Side-chain substitutions in an antibody Fv modelled against a Microviridae nonstructural protein

The starting design is an antibody Fv set against the strands and a neighbouring helix of a Microviridae nonstructural protein, or possibly one domain of it. All structures and outcomes here are computed predictions, not laboratory measurements.

Target: MITPMFCVYDITANLFGAPFLATNAPVAIRQFQQELTNEQVSGPMQTHPQDFKLFEVAVFNNEHGRILPHDQPLFLYQGSAKN

Starting design: VH: EVQLQQSGPELVKPGASVKMSCKASGYDTFLVLMHWVKQKPGQGLEWIGYIQLDKGGTKYNEKFKGKATLTSDKSSSTAYMELSSLTSEDSAVYYCARDNAFDYWGQGTLVTVSA VL: DIVMTQSPATLSVTPGDRVSLSCRASQSIEYYLHWYRQKSHESPRLLIKYAEVLESGIPSRFSGSGSGSDFTLSINSVEPEDVGVYYCQNSYSYPYTFGSGTKLEIK

Structure prediction before any mutation:
């Protein structure tokens, strides 16, 4: 089974966060949108959502234990500034 | 505000070349792919290829290898496409579009190849 | 190359109608399917990305569904401004390919 792997990129820090798995890109996008609007947290993603991008960086093959990186990280979604 | 501004229309003769531009503004260009798309009058859309704005890496549709050449200027956030050995089949509107889901498009550059 | 087949070629509707546009890929493209609308003399505009994700600024009357090789764009109450040609696009593999389009007209 092939499962996509994602990272959140912090534009200000110029760093990718730790990779994580999700069922597919639409699921990862919805989870990322929910985190950006999470009212229980006041971290940088919630206060400056425009500084964060979601990328799909690889796939994970669980039959062979292999991570297969994409040729280029695939841009999925960027946060928008809050009003 | 994200904007893609393309160069103006071109009227050119068969056998000539044309170079058009697509200037990106209003966003970070790190890992941004700029795609190029052809649309002949009254016809659908055809993907030409992309260039990575920050590093200059390219990928081409095999159909356009030898026809299109993609370059970029990182300092001005501008992508360029050159079409060579023009024929009437190259008469079309050429769009630039951002990233892999084409969330922003330029206004298009009309190229007319006329003897 | 992955062939994207759209149907119908033309759809004539009355404002307020619910409509569905079909897009079929020649092989599975999973969720890497995007929908655009192109109005006369304009650039295409992204409506739905990754099969079902509504693009920011697009009215909620638009929705996308499907996965694998069969996809649907739905408009639950068509408005006059929705006139245009609708394209689906594969981003699963290179070359990226577009469907031939569905023209939406108002009767």
């Amino acid at each position: 089974m092939i499962t996509p792997m994602f990272c959140v990129y912090d534009i200000t820090a110029n760093l990718f966060g730790a990779p994580f798995l999700a069922t597919n890109a639409p699921v990862a996008i919805r989870q990322f949108q929910q985190e950006l609007t999470n009212e229980q947290v006041s971290g940088p993603m919630q206060t400056h959502p425009q500084d964060f991008k979601l990328f799909e960086v690889a796939v994970f093959n669980n039959e062979h234990g292999r991570i297969l990186p994409h040729d280029q990280p695939l841009f999925l979604y960027q946060g928008s500034a809050k009003n | 505000e994200v904007q893609l501004q393309q160069s103006g229309p071109e009227l050119v003769k068969p056998g000539a070349s044309v170079k058009m531009s697509c200037k990106a503004s209003g966003y970070d260009t790190f890992l941004v792919l700029m795609h190029w798309v052809k649309q002949k009058p009254g016809q659908g859309l055809e993907w030409i290829g992309y260039i990575q704005l920050d590093k200059g890496g390219t990928k081409y549709n095999e159909k356009f290898k030898g026809k299109a050449t993609l370059t970029s200027d990182k300092s001005s956030s501008t992508a360029y496409m050159e079409l060579s050995s023009l024929t009437s089949e190259d008469s079309a509107v050429y769009y630039c579009a951002r990233d892999n889901a084409f969330d922003y498009w330029g206004q298009g550059t009309l190229v007319t190849v006329s003897a | 190359d992955i062939v994207m087949t759209q149907s119908p070629a033309t759809l004539s509707v009355t404002p307020g109608d619910r409509v569905s546009l079909s897009c079929r890929a020649s092989q599975s493209i999973e969720y890497y399917l995007h929908w655009y609308r192109q109005k006369s003399h304009e650039s295409p505009r992204l409506l739905i990305k990754y099969a079902e994700v509504l693009e920011s600024g697009i009215p909620s009357r638009f929705s996308g569904s499907g996965s694998g090789s069969d996809f649907t764009l739905s408009i639950n109450s068509v408005e006059p401004e929705d006139v245009g040609v609708y394209y689906c696009q594969n981003s699963y593999s290179y070359p990226y390919t577009f469907g031939s389009g569905t023209k939406l007209e108002i009767k």

Binder residues are marked VH or VL and numbered sequentially along each chain, not by an antibody scheme; unmarked residues are the target's. In the starting model, CDR-H1 covers Tyr9, Phe16 and Phe55 and pairs a charge with Lys53. CDR-H3 and VL hydrogen-bond to the strand backbone at Phe75 and Leu76, while CDR-L2 rests against helix residues Pro26, Ile29 and Arg30. Each round modifies the incumbent, the best design so far.

Round 1. VH Arg98Lys + VL Tyr31Asp + VL Tyr92Lys alters a residue grazing Phe75, one lying against Asn24 and Pro26, and one without steady contact, respectively. The variant is predicted to bind more tightly and becomes the incumbent. VL Asp31 keeps only Pro26, the lysines add no contacts, and VL Tyr50 now reaches Ala25. No single substitution can be credited.

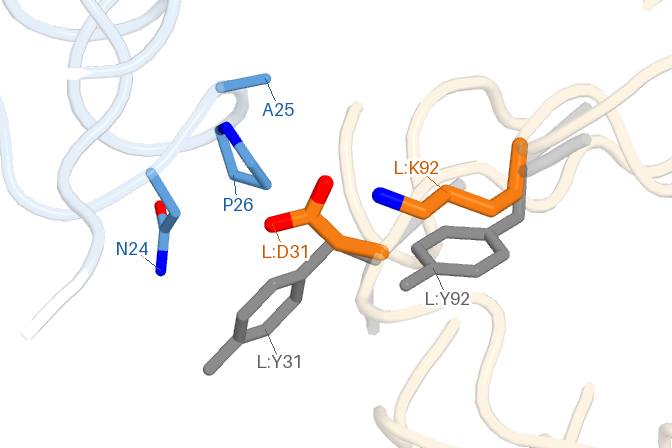
VL Tyr31Asp + VL Tyr92Lys with Asn24, Ala25 and Pro26; in the close-ups, old side chains are gray, new ones orange and target residues blue. Throughout, dashed lines are the polar contacts of just the one model drawn; some don't hold up in repeat predictions, and the text doesn't count them.

Round 2. VH Asp28Leu replaces a CDR-H1 residue that touches Ile11 and holds Lys53 by a salt bridge and a backbone hydrogen bond. Predicted binding ends up far worse, and the variant cannot be placed reliably. Leucine is similar in size but uncharged, so losing the partner for Lys53 is the likely cause.

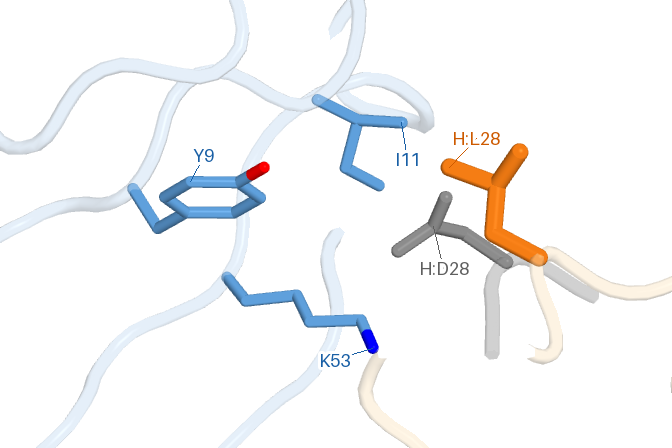
VH Asp28Leu, superimposed on the earlier design's pose, with Tyr9, Ile11 and Lys53.

Round 3. VL Asp31Tyr restores the original residue where aspartate touches Pro26. Judged against the incumbent, the modelled hold is about the same, and aspartate stays. Tyrosine spans Asn24, Ala25 and Pro26 and hydrogen-bonds to Glu56, yet this broader contact brings no evident benefit. Position 31 alone therefore seems not to explain round 1.

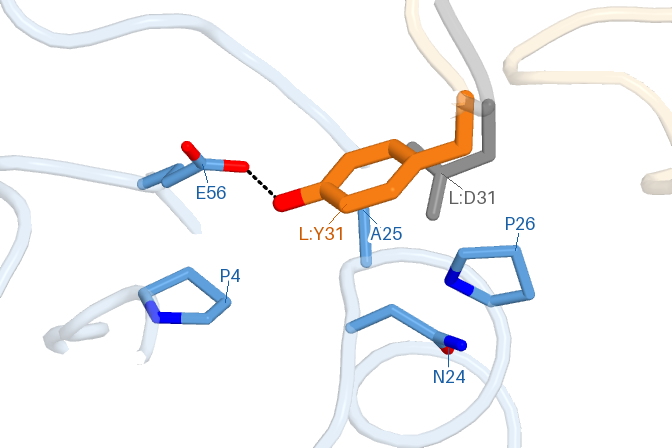
VL Asp31Tyr with Pro4, Asn24, Ala25, Pro26 and Glu56.

Round 4. VH Asn100Val + VL Asp31Ile + VL Glu52Asp changes a CDR-H3 residue that touches Leu74 and hydrogen-bonds to the Phe75 backbone, along with both acids beside Pro26, the latter paired with Arg30. The variant is predicted to be far looser, with no dependable placement. Valine's side chain cannot hydrogen-bond to the strand, a plausible cause that is not isolated here.

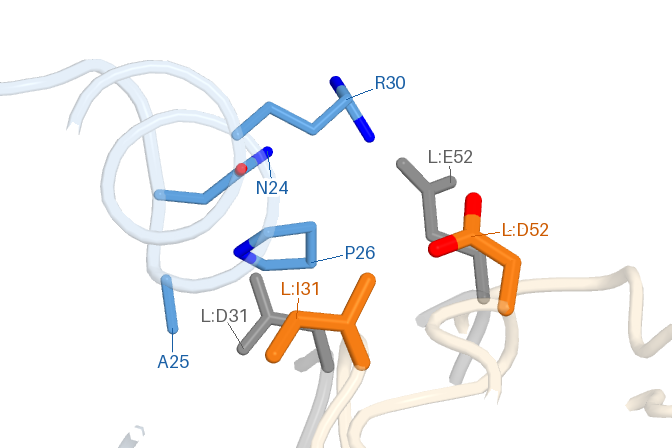
VL Asp31Ile + VL Glu52Asp with Asn24, Ala25, Pro26 and Arg30.

Round 5. VL Glu52Ile acts alone on the CDR-L2 residue that meets Pro26 and forms a salt bridge with Arg30. The binder is expected to bind about as well as before, and glutamate is retained. Isoleucine keeps the proline contact without the charge pair, suggesting that this bridge is dispensable or offset by nonpolar contact.

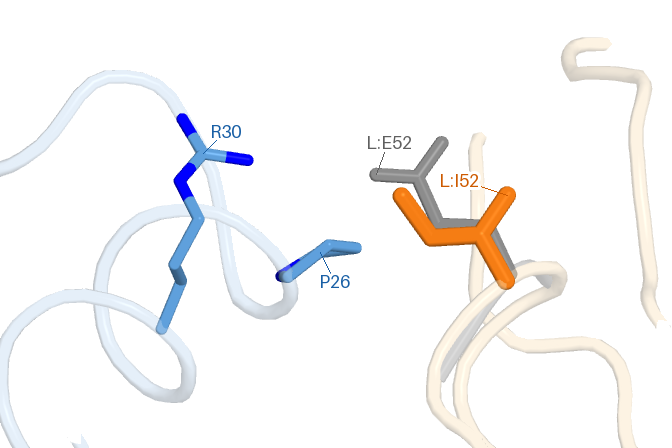
VL Glu52Ile with Pro26 and Arg30.

Round 6. VH Leu33Gln changes a CDR-H1 residue that has no steady contact with the target. The computed hold is firmer than the incumbent's, and the substitution is carried forward. Glutamine lies against loop residue Gln72 and hydrogen-bonds to it. An amide can both donate and accept such bonds, which probably suits this polar neighbour better than leucine does.

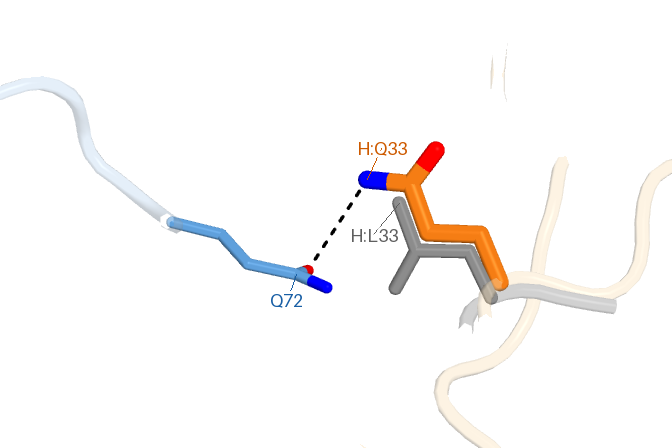
VH Leu33Gln with Gln72.

Round 7. VL Tyr32Lys replaces a CDR-L1 ring that touches Leu74 and hydrogen-bonds to Glu56. Tighter binding is predicted, and this variant takes over as incumbent. Lysine forms a salt bridge with Glu56 while still touching Leu74, and VL Asp31 gains a hydrogen bond to the Ala25 backbone. A charged tip on a hydrocarbon stem appears well matched to an acid beside a leucine.

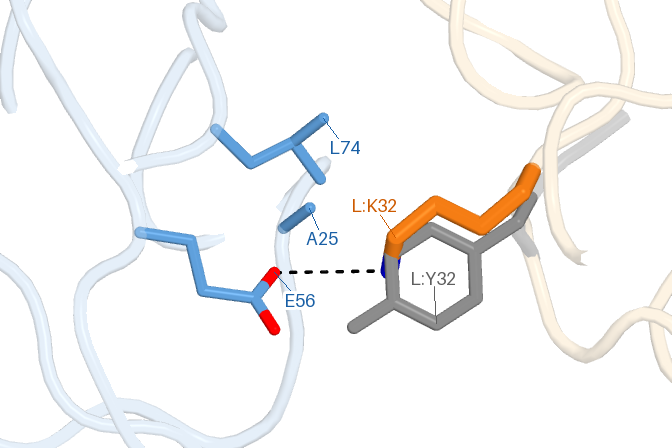
VL Tyr32Lys with Ala25, Glu56 and Leu74.

Round 8. VH Gln52Asn + VH Lys55Thr + VH Ala101Ser alters a CDR-H2 residue that skims Gln72 and two that lack steady contact. Predicted binding remains about level, so the incumbent stands. VH Asn52 and VH Gln33 hydrogen-bond to Gln72, VH Ser101 brushes Phe75, and VH Thr55 stays clear. Further bonding to this loop evidently does not guarantee a gain.

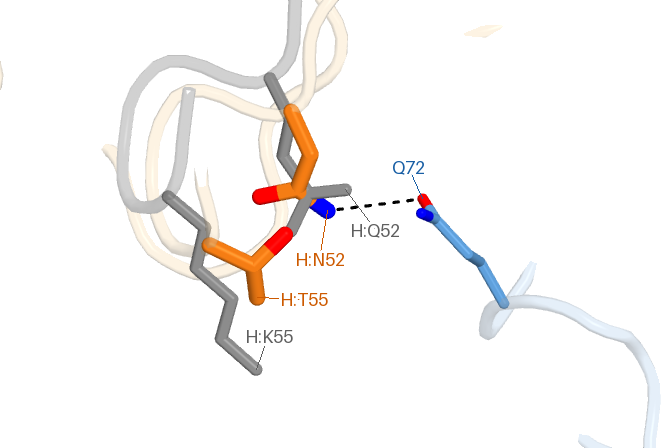
VH Gln52Asn + VH Lys55Thr with Gln72.

Round 9. VH Gln52Asn + VL Asp31Tyr + VL Glu52Met changes the residue skimming Gln72 and the two acids flanking Pro26, bonded respectively to the Ala25 backbone and Arg30. The modelled hold is looser, and the set is discarded. VH Asn52 bonds to Gln72, but both VL polar links vanish, leaving only close contact around Pro26. Earlier rounds tolerated removing either acid, so losing both, or the newer Ala25 bond, may be responsible.

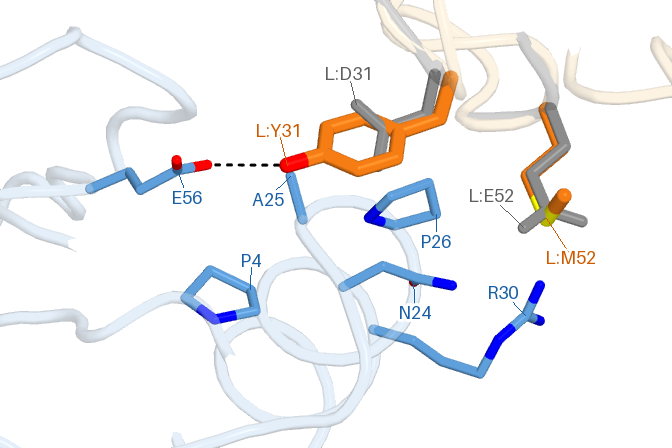
VL Asp31Tyr + VL Glu52Met with Pro4, Asn24, Ala25, Pro26, Arg30 and Glu56.

Round 10. VH Asp99Gln + VH Asp103Phe + VL Tyr50Trp replaces two CDR-H3 acids, one against Phe75 and one just reaching it, and a CDR-L2 tyrosine. That tyrosine contacts Ala25, Pro26, Ile29 and Leu76 and hydrogen-bonds to the Phe75 backbone. Binding is predicted to be far weaker, and no trustworthy pose emerges. Tryptophan may be too bulky between helix and strand, though the lost acids could matter equally.

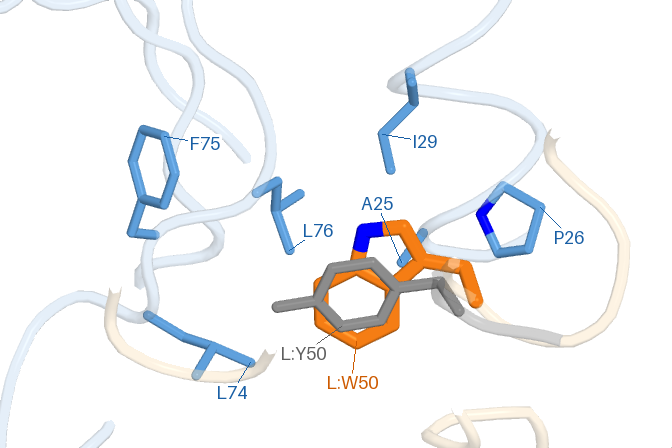
VL Tyr50Trp, superimposed on the earlier design's pose, with Ala25, Pro26, Ile29, Leu74, Phe75 and Leu76.

Round 11. VH Leu31Gly + VH Val32Ser + VL Glu52Met alters a leucine nestled against Phe16, Phe55 and Pro73, a valine grazing Lys53, and the partner of Arg30. The binder ends up with poorer predicted binding. VH Gly31 scarcely reaches Phe55, VH Ser32 loses contact, and VL Met52 keeps only Pro26, although VH Asp28 now lies against Lys53. Uncovering the hydrophobic patch is the likeliest cost, but it is not tested separately.

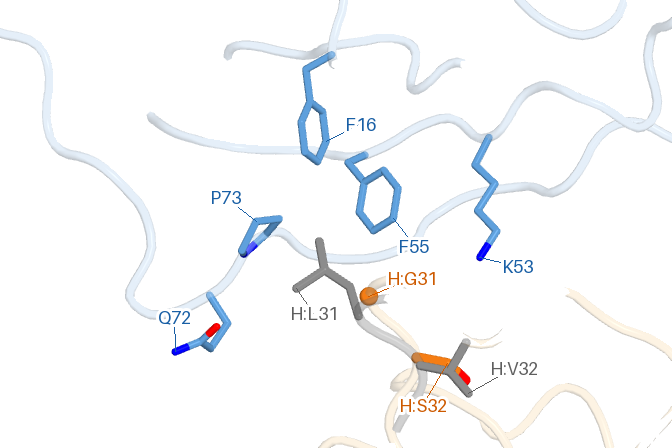
VH Leu31Gly + VH Val32Ser with Phe16, Lys53, Phe55, Gln72 and Pro73.

Round 12. VH Gly57Asn adds a side chain at a CDR-H2 position without steady target contact. The computed hold is neither firmer nor looser, and glycine remains. Asparagine only brushes Gln72, presumably too peripheral a contact to matter.

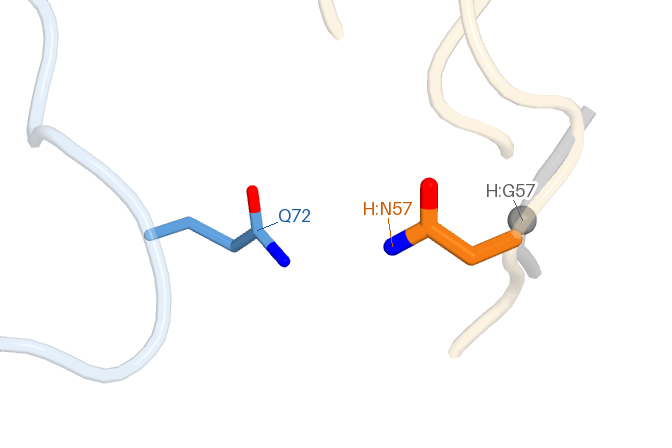
VH Gly57Asn with Gln72.

Round 13. VL Tyr50Ser acts alone on the ring that links Ala25, Pro26 and Ile29 to Leu76 and the Phe75 backbone. The variant is predicted to bind far more loosely. Serine retains only Pro26. Although it has a hydroxyl, it apparently lacks both the reach to bond with the strand and the bulk to fill the space beside the helix.

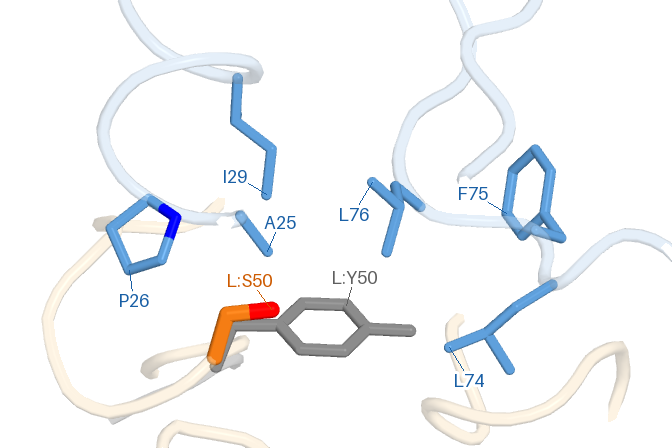
VL Tyr50Ser with Ala25, Pro26, Ile29, Leu74, Phe75 and Leu76.

Round 14. VH Phe30Tyr + VH Asp103Pro + VL Lys32Gln changes a ring that meets Tyr9 and Phe16 and has a backbone hydrogen bond with Lys53, an acid at the fringe of Phe75, and the lysine engaging Glu56 and Leu74. Predicted binding is far worse, and the complex cannot be modelled with confidence. Glutamine forfeits the charge pair, proline may distort CDR-H3, and the added hydroxyl may fit poorly; these effects cannot be separated.

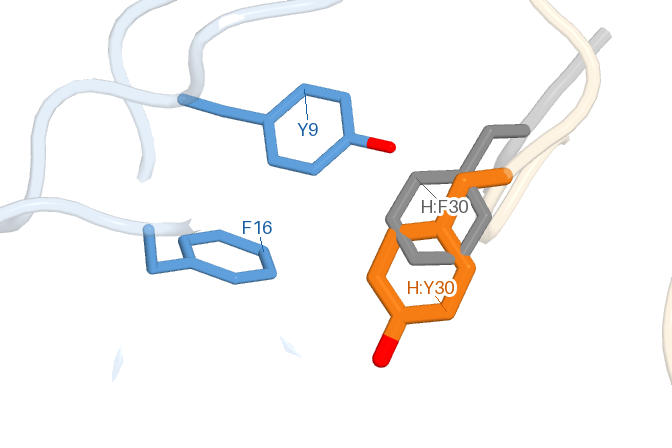
VH Phe30Tyr with Tyr9 and Phe16.

Round 15. VH Phe30Tyr + VL Lys32Gly + VL Val53Asn revisits the ring beside Tyr9 and Phe16 and the partner of Glu56, and alters a valine against Pro26 and Ile29. The modelled hold is far looser than the incumbent's. VH Tyr30 keeps both aromatic neighbours but not the Lys53 bond, while VL Asn53 keeps its helix contacts and bonds to the Pro26 backbone. VL Gly32 loses contact, and VL Asp31 releases Ala25. Given round 7, the missing lysine is the leading suspect.

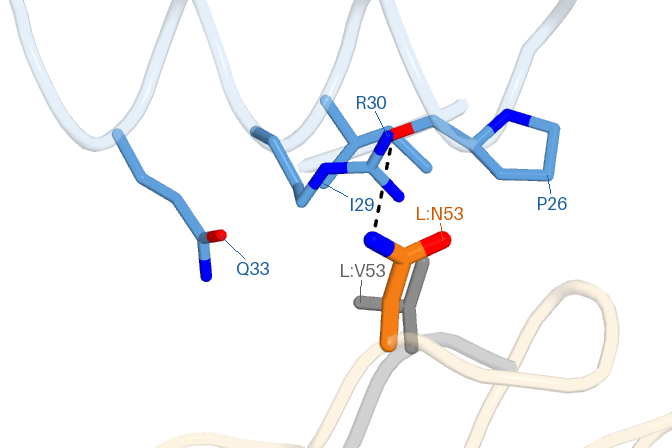
VL Val53Asn with Pro26, Ile29, Arg30 and Gln33.

Round 16. VH Lys55Thr + VH Asp99Glu + VH Ala101Ser lengthens the acid lying against Phe75 and changes two residues without steady contact. The variant is predicted to bind more tightly and becomes the incumbent. VH Glu99 keeps Phe75 and forms a salt bridge with Lys53, VH Ser101 grazes Phe75, and VH Asp28 leaves Ile11. Because the threonine and serine brought no gain in round 8, glutamate's longer reach is the probable, though not isolated, explanation.

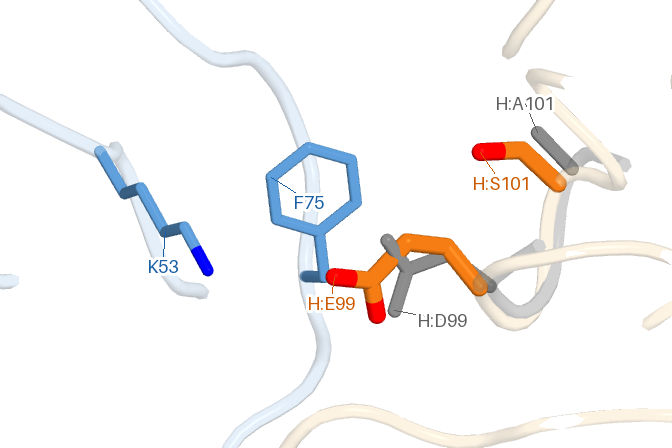
VH Asp99Glu + VH Ala101Ser with Lys53 and Phe75.

Round 17. VH Glu99Lys reverses the charge of the residue touching Phe75 and paired with Lys53. The binder is expected to bind far worse, and its position becomes uncertain. Lysine would put like charges together, so repulsion probably compounds the loss of the bridge.

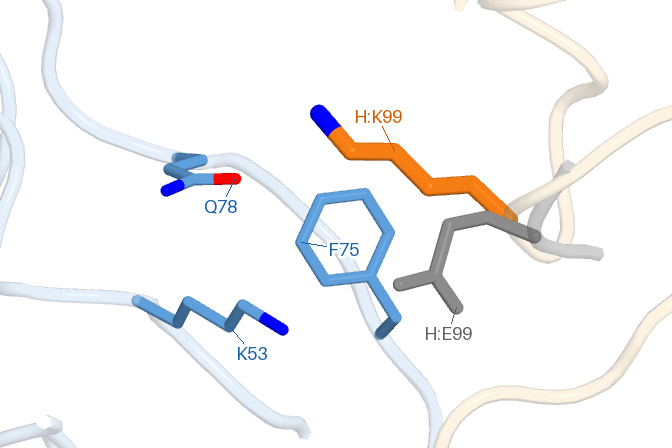
VH Glu99Lys, superimposed on the earlier design's pose, with Lys53, Phe75 and Gln78.

Round 18. VH Val32Ser + VH Gln52Asn + VH Phe102Met alters a residue grazing Lys53, one now hydrogen-bonded to Gln72, and one without steady contact. The computed hold is looser, and the incumbent stays. The new residues keep much the same contacts, VH Phe30 regains its backbone bond with Lys53, and VL Tyr50 regains Pro26, but VH Glu99 loses its salt bridge. An indirect shift of the loops may be responsible.

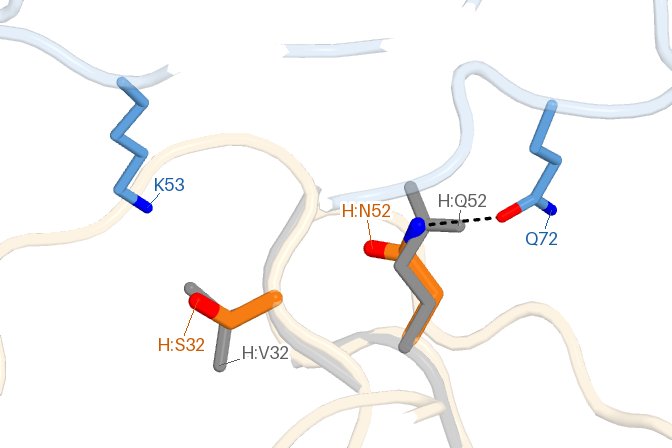
VH Val32Ser + VH Gln52Asn with Lys53 and Gln72.

The best design overall is that of round 16, predicted to bind far better than the start, with a confidently modelled interface. It carries VH Leu33Gln + Lys55Thr + Arg98Lys + Asp99Glu + Ala101Ser and VL Tyr31Asp + Tyr32Lys + Tyr92Lys.

Final design: VH: EVQLQQSGPELVKPGASVKMSCKASGYDTFLVQMHWVKQKPGQGLEWIGYIQLDTGGTKYNEKFKGKATLTSDKSSSTAYMELSSLTSEDSAVYYCAKENSFDYWGQGTLVTVSA VL: DIVMTQSPATLSVTPGDRVSLSCRASQSIEDKLHWYRQKSHESPRLLIKYAEVLESGIPSRFSGSGSGSDFTLSINSVEPEDVGVYYCQNSKSYPYTFGSGTKLEIK

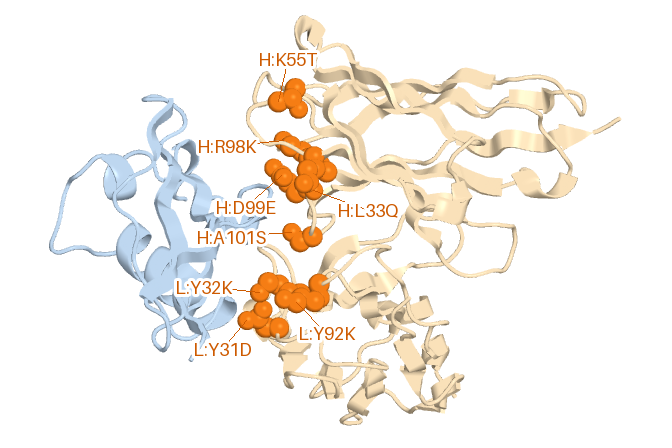
The whole final complex, with the target pale blue, the binder pale orange and side chains that differ from the start as orange spheres.

The predictions favor complementary charges on the target's strands: aspartate at VH 28 and glutamate at VH 99 for Lys53, and lysine at VL 32 for Glu56. They also favor tyrosine at VL 50, bridging the helix and the Phe75 backbone. Less directly, they support asparagine at VH 100 for that same backbone, and phenylalanine and leucine at VH 30 and 31 over the aromatic patch. Glutamine at VH 33 is preferred to leucine, although the final model holds Gln72 through VH Gln52 instead.

VL 31, VL 52 and VH 57 appear tolerant of the single changes that were predicted to leave binding level, so an extra contact or salt bridge is not automatically valuable. The predictions argue against removing or reversing the acids facing Lys53 and against shrinking VL Tyr50. More tentatively, they warn against giving up VL Lys32, stripping the side chain from VH Leu31, or replacing both acids beside the helix at once.